# Mutating a minibinder against a Neisseriales thioredoxin

The target was a thioredoxin from Neisseriales, and the binder was a 78-residue miniprotein.

Target sequence: MNPNTVKNRLRAALLAACLVFAAAPASADPALAQARFADLSGRPVGLDAFRGKVAVVNFWATWCAPCRKEMPMFDKVARELKGRGLAMVGVALDTPAEVGPFVKALRIGYPVWIGDAGTMKLMRALGNPAAGLPFTVVLDRDGKVVARLLGEVSEANLRAAVEPRL

Starting design: SLSDYKTVDKDGNVSYTRESVERLYKEARERNKDNPEALEEIDYLYEEMMRDLDKDPDALAEHPIFQLLFLYRMASQQ

Folding the sequences together gives this model.
Amino acid sequence: MNPNTVKNRLRAALLAACLVFAAAPASADPALAQARFADLSGRPVGLDAFRGKVAVVNFWATWCAPCRKEMPMFDKVARELKGRGLAMVGVALDTPAEVGPFVKALRIGYPVWIGDAGTMKLMRALGNPAAGLPFTVVLDRDGKVVARLLGEVSEANLRAAVEPRL
Amino acid sequence: SLSDYKTVDKDGNVSYTRESVERLYKEARERNKDNPEALEEIDYLYEEMMRDLDKDPDALAEHPIFQLLFLYRMASQQ
């Protein structure tokens, strides 16, 4: 196979610049609070269940290599910090048929939900204008966005974003 | 899969051409014709990809293609 013309775009750098333009959220983002996703069985789900916890929302897809690389670390941190009030969720831009076997193969223990067209629009509203992946958003216990991490996230950077808020 | 929209020559070389992007776009719109939010996103991705191809026909970013394919596939699960 020839991977010939596929490239990462400079949009990752522009996304960092977009974070400079974003005002600090003063309250829960209405779009995020209203967002609905589906679990792997097609049941509607949303982020209201995470109020009272520090929530990490990770937007990913099975075709996204840096997403796949970071997920075992996300699972490790989620297990370690669950007792301190951390909740982790993945929102996949893929179908349940693609996601289910992948999550099983990686032994991901945190819930993984399925996005839709509204999810990409939400990611842009959250300061990711290319809707690039991976994209990680951290909510405090009141549902306020307190961090937006564009691109692959190291364990150190994930802990720095979540631990002060536990 | 993305392989459904690749142009593969007889020597096995793979590319994403303007023609295959236009075919995926048309098919994605047809499958989502009753979903205005999906159509808006499909059109946004298409315009972005066409601007990129106009600048550099060999430099198409991969993730808009995958996102467009995702919207195509999600419509098939209705």

Every structure here, and every gain, loss or tie in binding, was computed rather than measured.

The starting design rested on the target through its second and third helices. On helix 2, Glu40 and Glu41 formed salt bridges with the target's Lys121 and Arg124, and Tyr44 lay against Arg124. On helix 3, His63 and Phe66 met the target's Trp63, while Gln67, Phe70 and Leu71 gathered around its Met120. Farther along, the binder's Arg73 paired with the target's Glu98, and Met74 and Gln77 touched its Thr95.

1. Ala61→Arg with Phe70→Ala was predicted to weaken binding sharply, and no reliable pose emerged. Ala61, in a loop, had no stable target contact, whereas Phe70 had covered the target's Leu93, Asp94, Gly115, Asp116 and Met120. Losing that ring is the likelier cause, although the mutations were not tested separately.

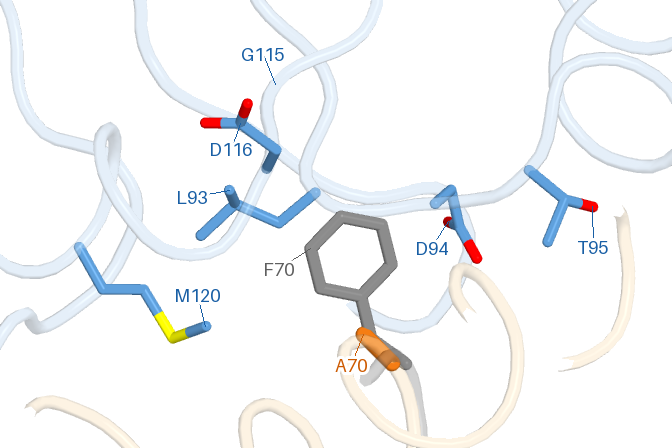
Phe70→Ala near the target's Leu93, Asp94 and Met120, with the old side chain gray, the new one orange and target residues blue. The close-ups each come from a single predicted structure, whose polar contacts are dashed; the discussion ignores those that don't recur across predictions.

2. With Phe66→His and Arg73→Lys, the binder was modelled to hold the target more tightly, and this became the running best. Both sites are on helix 3. His66 still leaned on the target's Trp63, and Lys73 kept the salt bridge to Glu98 without arginine's additional packing. The pose shifted, but the contacts don't explain the gain.

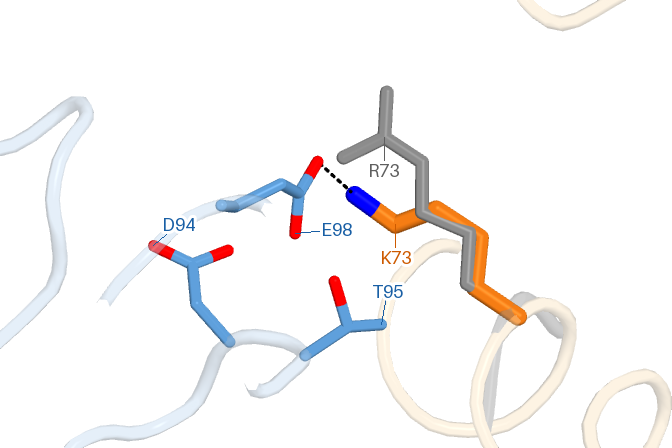
Arg73→Lys beside the target's Asp94, Thr95 and Glu98.

3. The predicted effect of Gln67→Val with Leu71→Val was strongly unfavorable, leaving no trustworthy pose. Gln67 had touched the target's Met120 and hydrogen-bonded to its Ala131 backbone, while Leu71 had rested on Ala117 and Met120. Valine is shorter, has no side-chain hydrogen bonding and suits helices less well, so either change could have hurt.

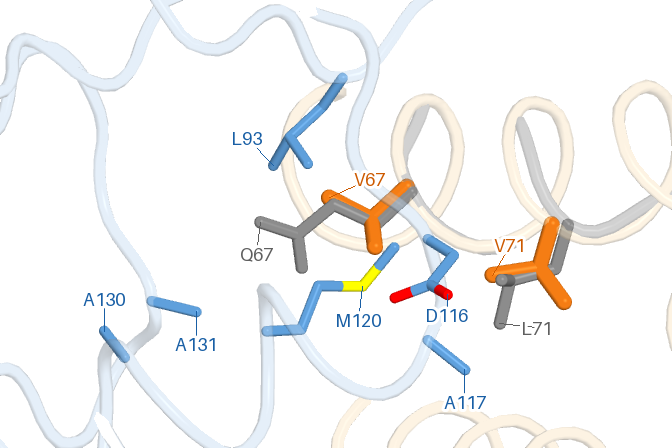
Gln67→Val and Leu71→Val laid onto the earlier pose, near the target's Ala117, Met120 and Ala131.

4. Glu37→Asn with Ala38→Ser looked neutral for predicted binding and was not kept. On helix 2, Glu37 had sat against the target's Gly118, whereas Asn37 only grazed Ala117. Position 38 brushed Ala117 before and after. This edge of the interface seemed to tolerate small polar residues.

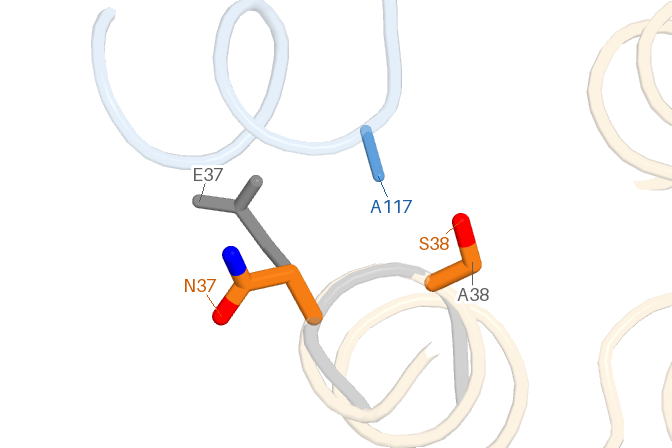
Glu37→Asn and Ala38→Ser near the target's Ala117, with the old binder laid onto the new pose.

5. The variant carrying Ala38→Ile and Phe70→Thr was expected to associate far less readily than the running best. Ile38 still only skimmed the target's Ala117. Thr70 hydrogen-bonded to the Leu93 backbone and touched Asp94, but no longer reached Gly115, Asp116 or Met120. The pose moved, and the binder's Met74 lost the target's Ile114. A hydrogen bond was apparently poor compensation for a broad aromatic surface.

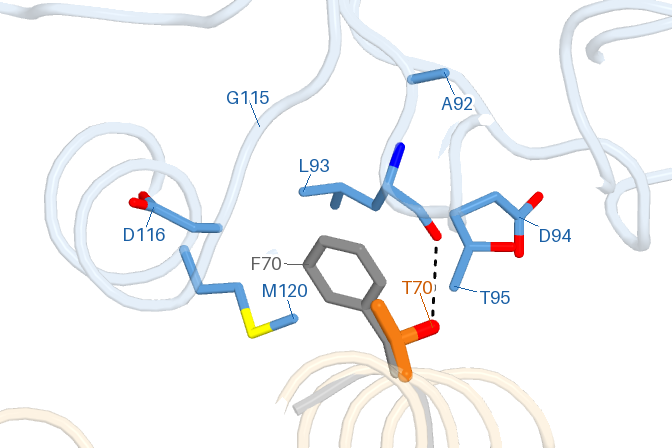
Phe70→Thr among the target's Leu93, Asp94, Gly115, Asp116 and Met120.

6. Glu37→Tyr with Lys73→His was predicted to weaken binding greatly. Tyr37 traded contact with the target's Gly118 for a faint touch on Ala117. His73 gave up the Glu98 salt bridge and scarcely reached Thr95. Histidine is shorter than lysine and mostly uncharged, which plausibly explains the broken bridge, though the tyrosine may share the blame.

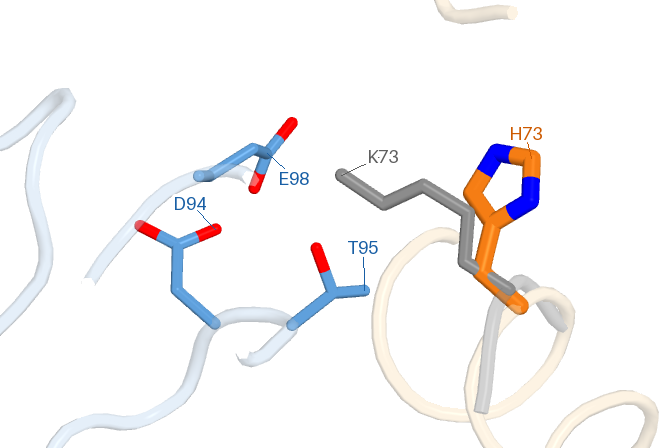
Lys73→His near the target's Asp94, Thr95 and Glu98.

7. Tyr44→Leu with Asp58→Asn gave tighter modelled binding and became the running best. Leu44 lay against the target's Arg124 as tyrosine had, and loop position 58 had no lasting target contact in either form. The binder's Glu37 and Glu41 now packed against the target's Lys121, with Glu41 also hydrogen-bonding to its backbone. Perhaps the smaller leucine let helix 2 settle closer, but its contribution was not isolated.

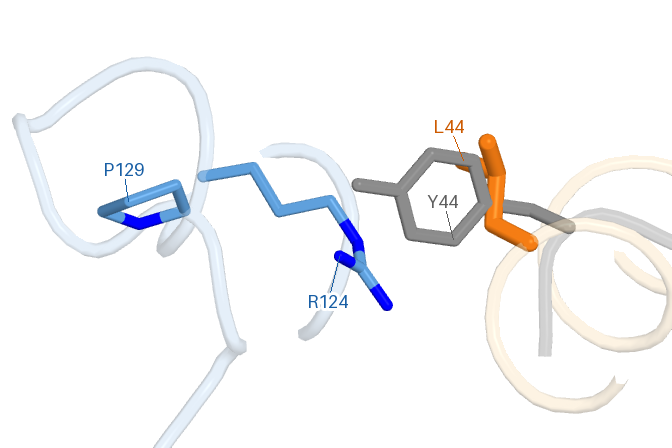
Tyr44→Leu beside the target's Arg124 and Pro129.

8. For Glu37→Gln with Leu71→Tyr, the computed effect on binding was unfavorable. Gln37 held the target's Ala117 and Gly118 but lost Lys121. Tyr71 kept leucine's contacts and added a hydrogen bond to the Ala117 backbone. Helix 3 gained other contacts too, but the binder's Glu41 lost its packing on Ala117 and Met120 and its backbone bond to Lys121. The larger ring may have crowded helix 2.

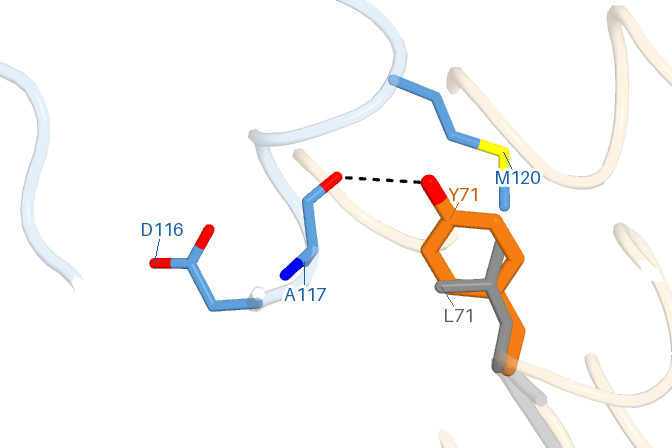
Leu71→Tyr near the target's Asp116, Ala117 and Met120.

9. His66→Leu with Phe70→Lys appeared very damaging to predicted binding, and the model found no convincing pose. His66 had offered a ring to the target's Trp63, and Phe70 another to the patch around Leu93 and Met120. Despite the aspartates nearby, a flexible, charged lysine probably could not replace that flat surface. Leucine's share of the loss is unknown.

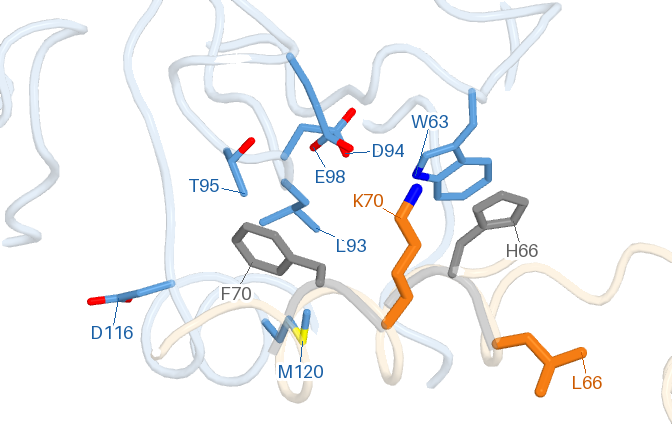
Phe70→Lys and His66→Leu laid onto the earlier pose, near the target's Trp63, Leu93, Asp94 and Met120.

10. With Leu71→His and Gln77→Leu, the binder was expected to associate much less readily. His71 still touched the target's Ala117 and Met120, and Leu77 sat more firmly on Thr95 than glutamine had. The binder's Lys73 gained a salt bridge to Asp94, but its Glu41 lost Ala117 and the Lys121 backbone bond, and its Phe70 lost Gly115. As with tyrosine, a ring at 71 may have disturbed its neighbors.

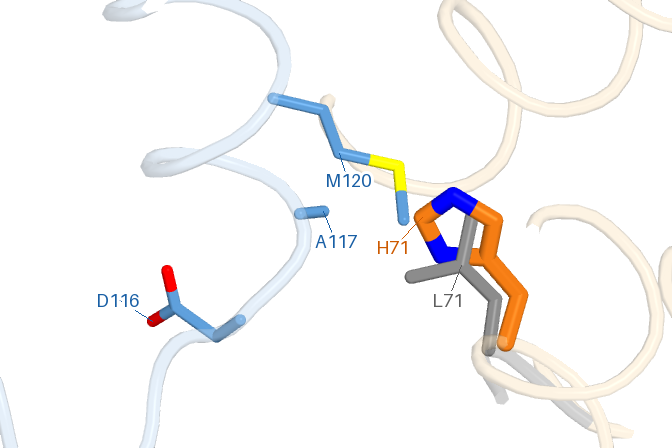
Leu71→His near the target's Asp116, Ala117 and Met120.

11. Glu41→Arg with Met74→Trp was predicted to weaken binding severely, with no dependable pose. Glu41 had stretched across the target's Ala117, Met120 and Lys121 and formed a salt bridge with Arg124, so arginine would bring positive charge to an already positive patch. Tryptophan might also have been too bulky where Met74 had met the target's Thr95.

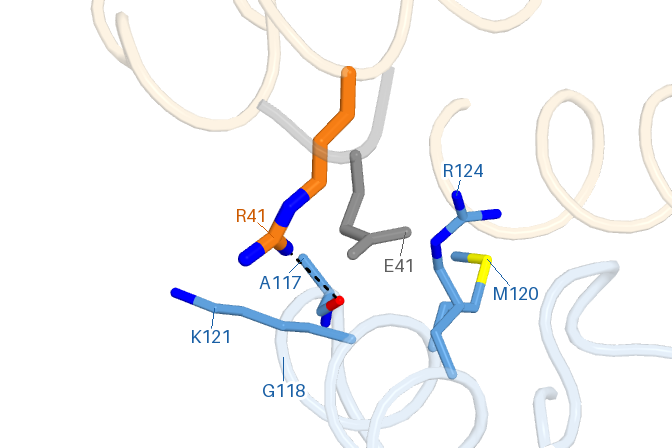
Glu41→Arg near the target's Met120, Lys121 and Arg124.

12. With Pro64→Leu and Tyr72→Lys, modelled binding was tighter, making this the running best. Neither helix 3 position made steady contact with the target, before or after. However, the binder's Glu62 gained contact with the target's Trp63, and its Gln67 with Leu93. The benefit was presumably indirect, perhaps because replacing proline changed how the start of the helix sat.

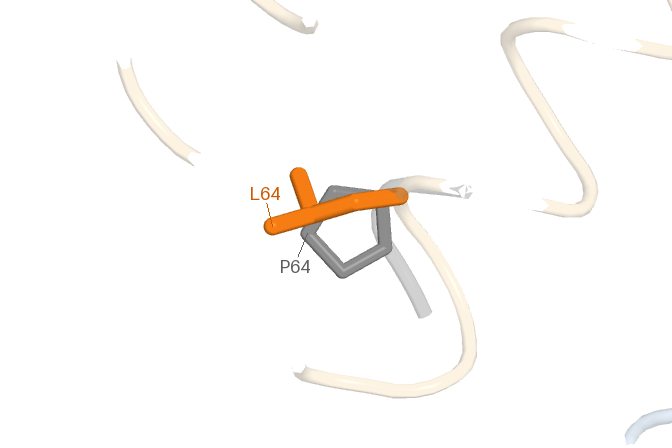
Pro64→Leu, with no target residue close enough to be drawn.

13. The predicted effect of Glu41→Asp with Leu71→Tyr was heavily unfavorable. The shorter Asp41 kept the salt bridge to the target's Arg124 but lost all of glutamate's packing and its backbone bond. Tyr71 again hydrogen-bonded to the Ala117 backbone. The pose shifted and new salt bridges formed, while the binder's Glu37, Leu44 and Glu62 lost contacts. Charge alone seemed insufficient at 41, though tyrosine had already appeared in a losing variant.

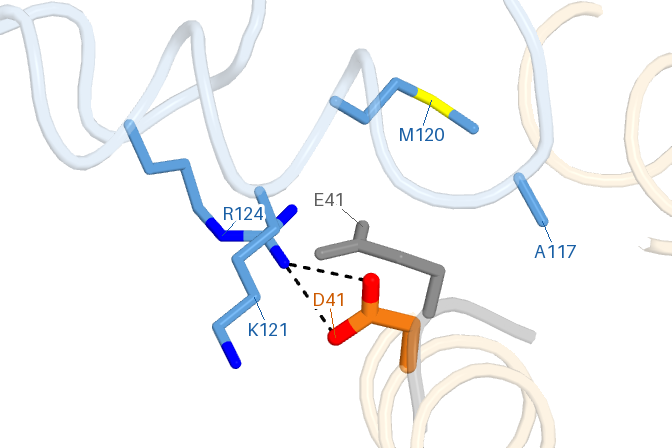
Glu41→Asp near the target's Ala117, Met120, Lys121 and Arg124.

14. Glu41→Gln with Glu62→Phe seemed to leave computed binding about the same, and neither was carried forward. Gln41 retained the packing on the target's Ala117, Met120 and Lys121, and met Arg124 with a hydrogen bond instead of a salt bridge. Phe62 lost the contact with the target's Trp63. The tie suggests that glutamate's length and shape mattered more than its charge.

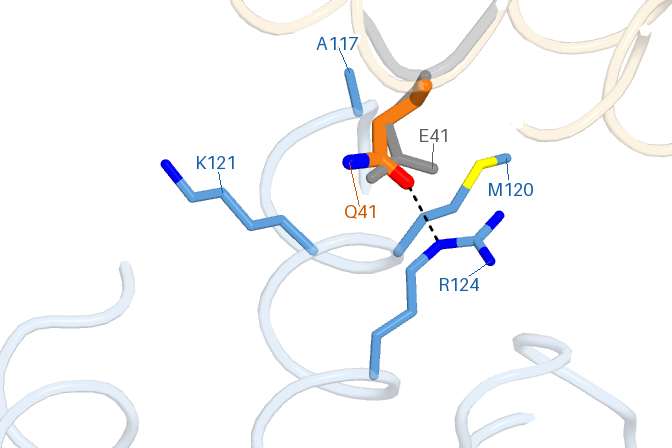
Glu41→Gln near the target's Ala117, Met120, Lys121 and Arg124.

15. The variant with Glu41→Asn and Glu48→Ala was expected to associate far less readily than the running best. Asn41 hydrogen-bonded to the target's Arg124 and Ala117 backbone, but packed only against Met120. Ala48, on helix 2, gave up faint contacts with Arg124 and Ala130. Elsewhere the binder's Glu37 gained contacts, while its Glu62 and Lys73 lost some. As with aspartate, a shorter side chain at 41 was the likely problem.

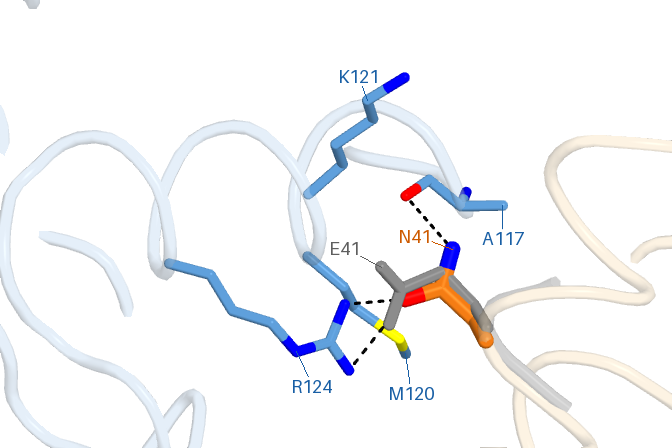
Glu41→Asn near the target's Ala117, Met120, Lys121 and Arg124.

The overall best was variant 12, combining Tyr44→Leu, Asp58→Asn, Pro64→Leu, Phe66→His, Tyr72→Lys and Arg73→Lys. It had a confidently modelled interface and was predicted to bind far better than the starting design.

Final design: SLSDYKTVDKDGNVSYTRESVERLYKEARERNKDNPEALEEIDLLYEEMMRDLDKDPNALAEHLIHQLLFLKKMASQQ

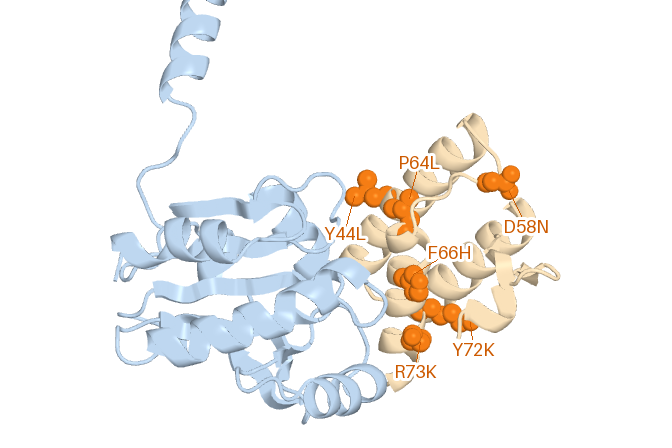
The final complex, with the target pale blue, the binder pale orange and the side chains that differ from the start as orange spheres.

So what does this target want? Mutations always came in pairs, so individual preferences are inferences, but the predictions favor a broad, nonpolar ring at binder position 70, covering the target's Leu93, Met120 and neighboring loops. Beside it, they favor Leu71 on Ala117 and Met120, and Gln67 reaching the Ala131 backbone. Position 41 seems to need glutamate or glutamine, long enough to lie along the target's helix and meet Arg124. Position 73 suits a long, positive side chain facing Glu98. Around this core, the best design set His63 and His66 against the target's Trp63, Leu44 against Arg124 and Met74 against Thr95.

The predictions argue against small or charged residues at 70, shorter or positive ones at 41, polar rings at 71, histidine at 73, and valines at both 67 and 71. New hydrogen bonds repeatedly failed to make up for lost packing, while positions away from the target proved worth exploring.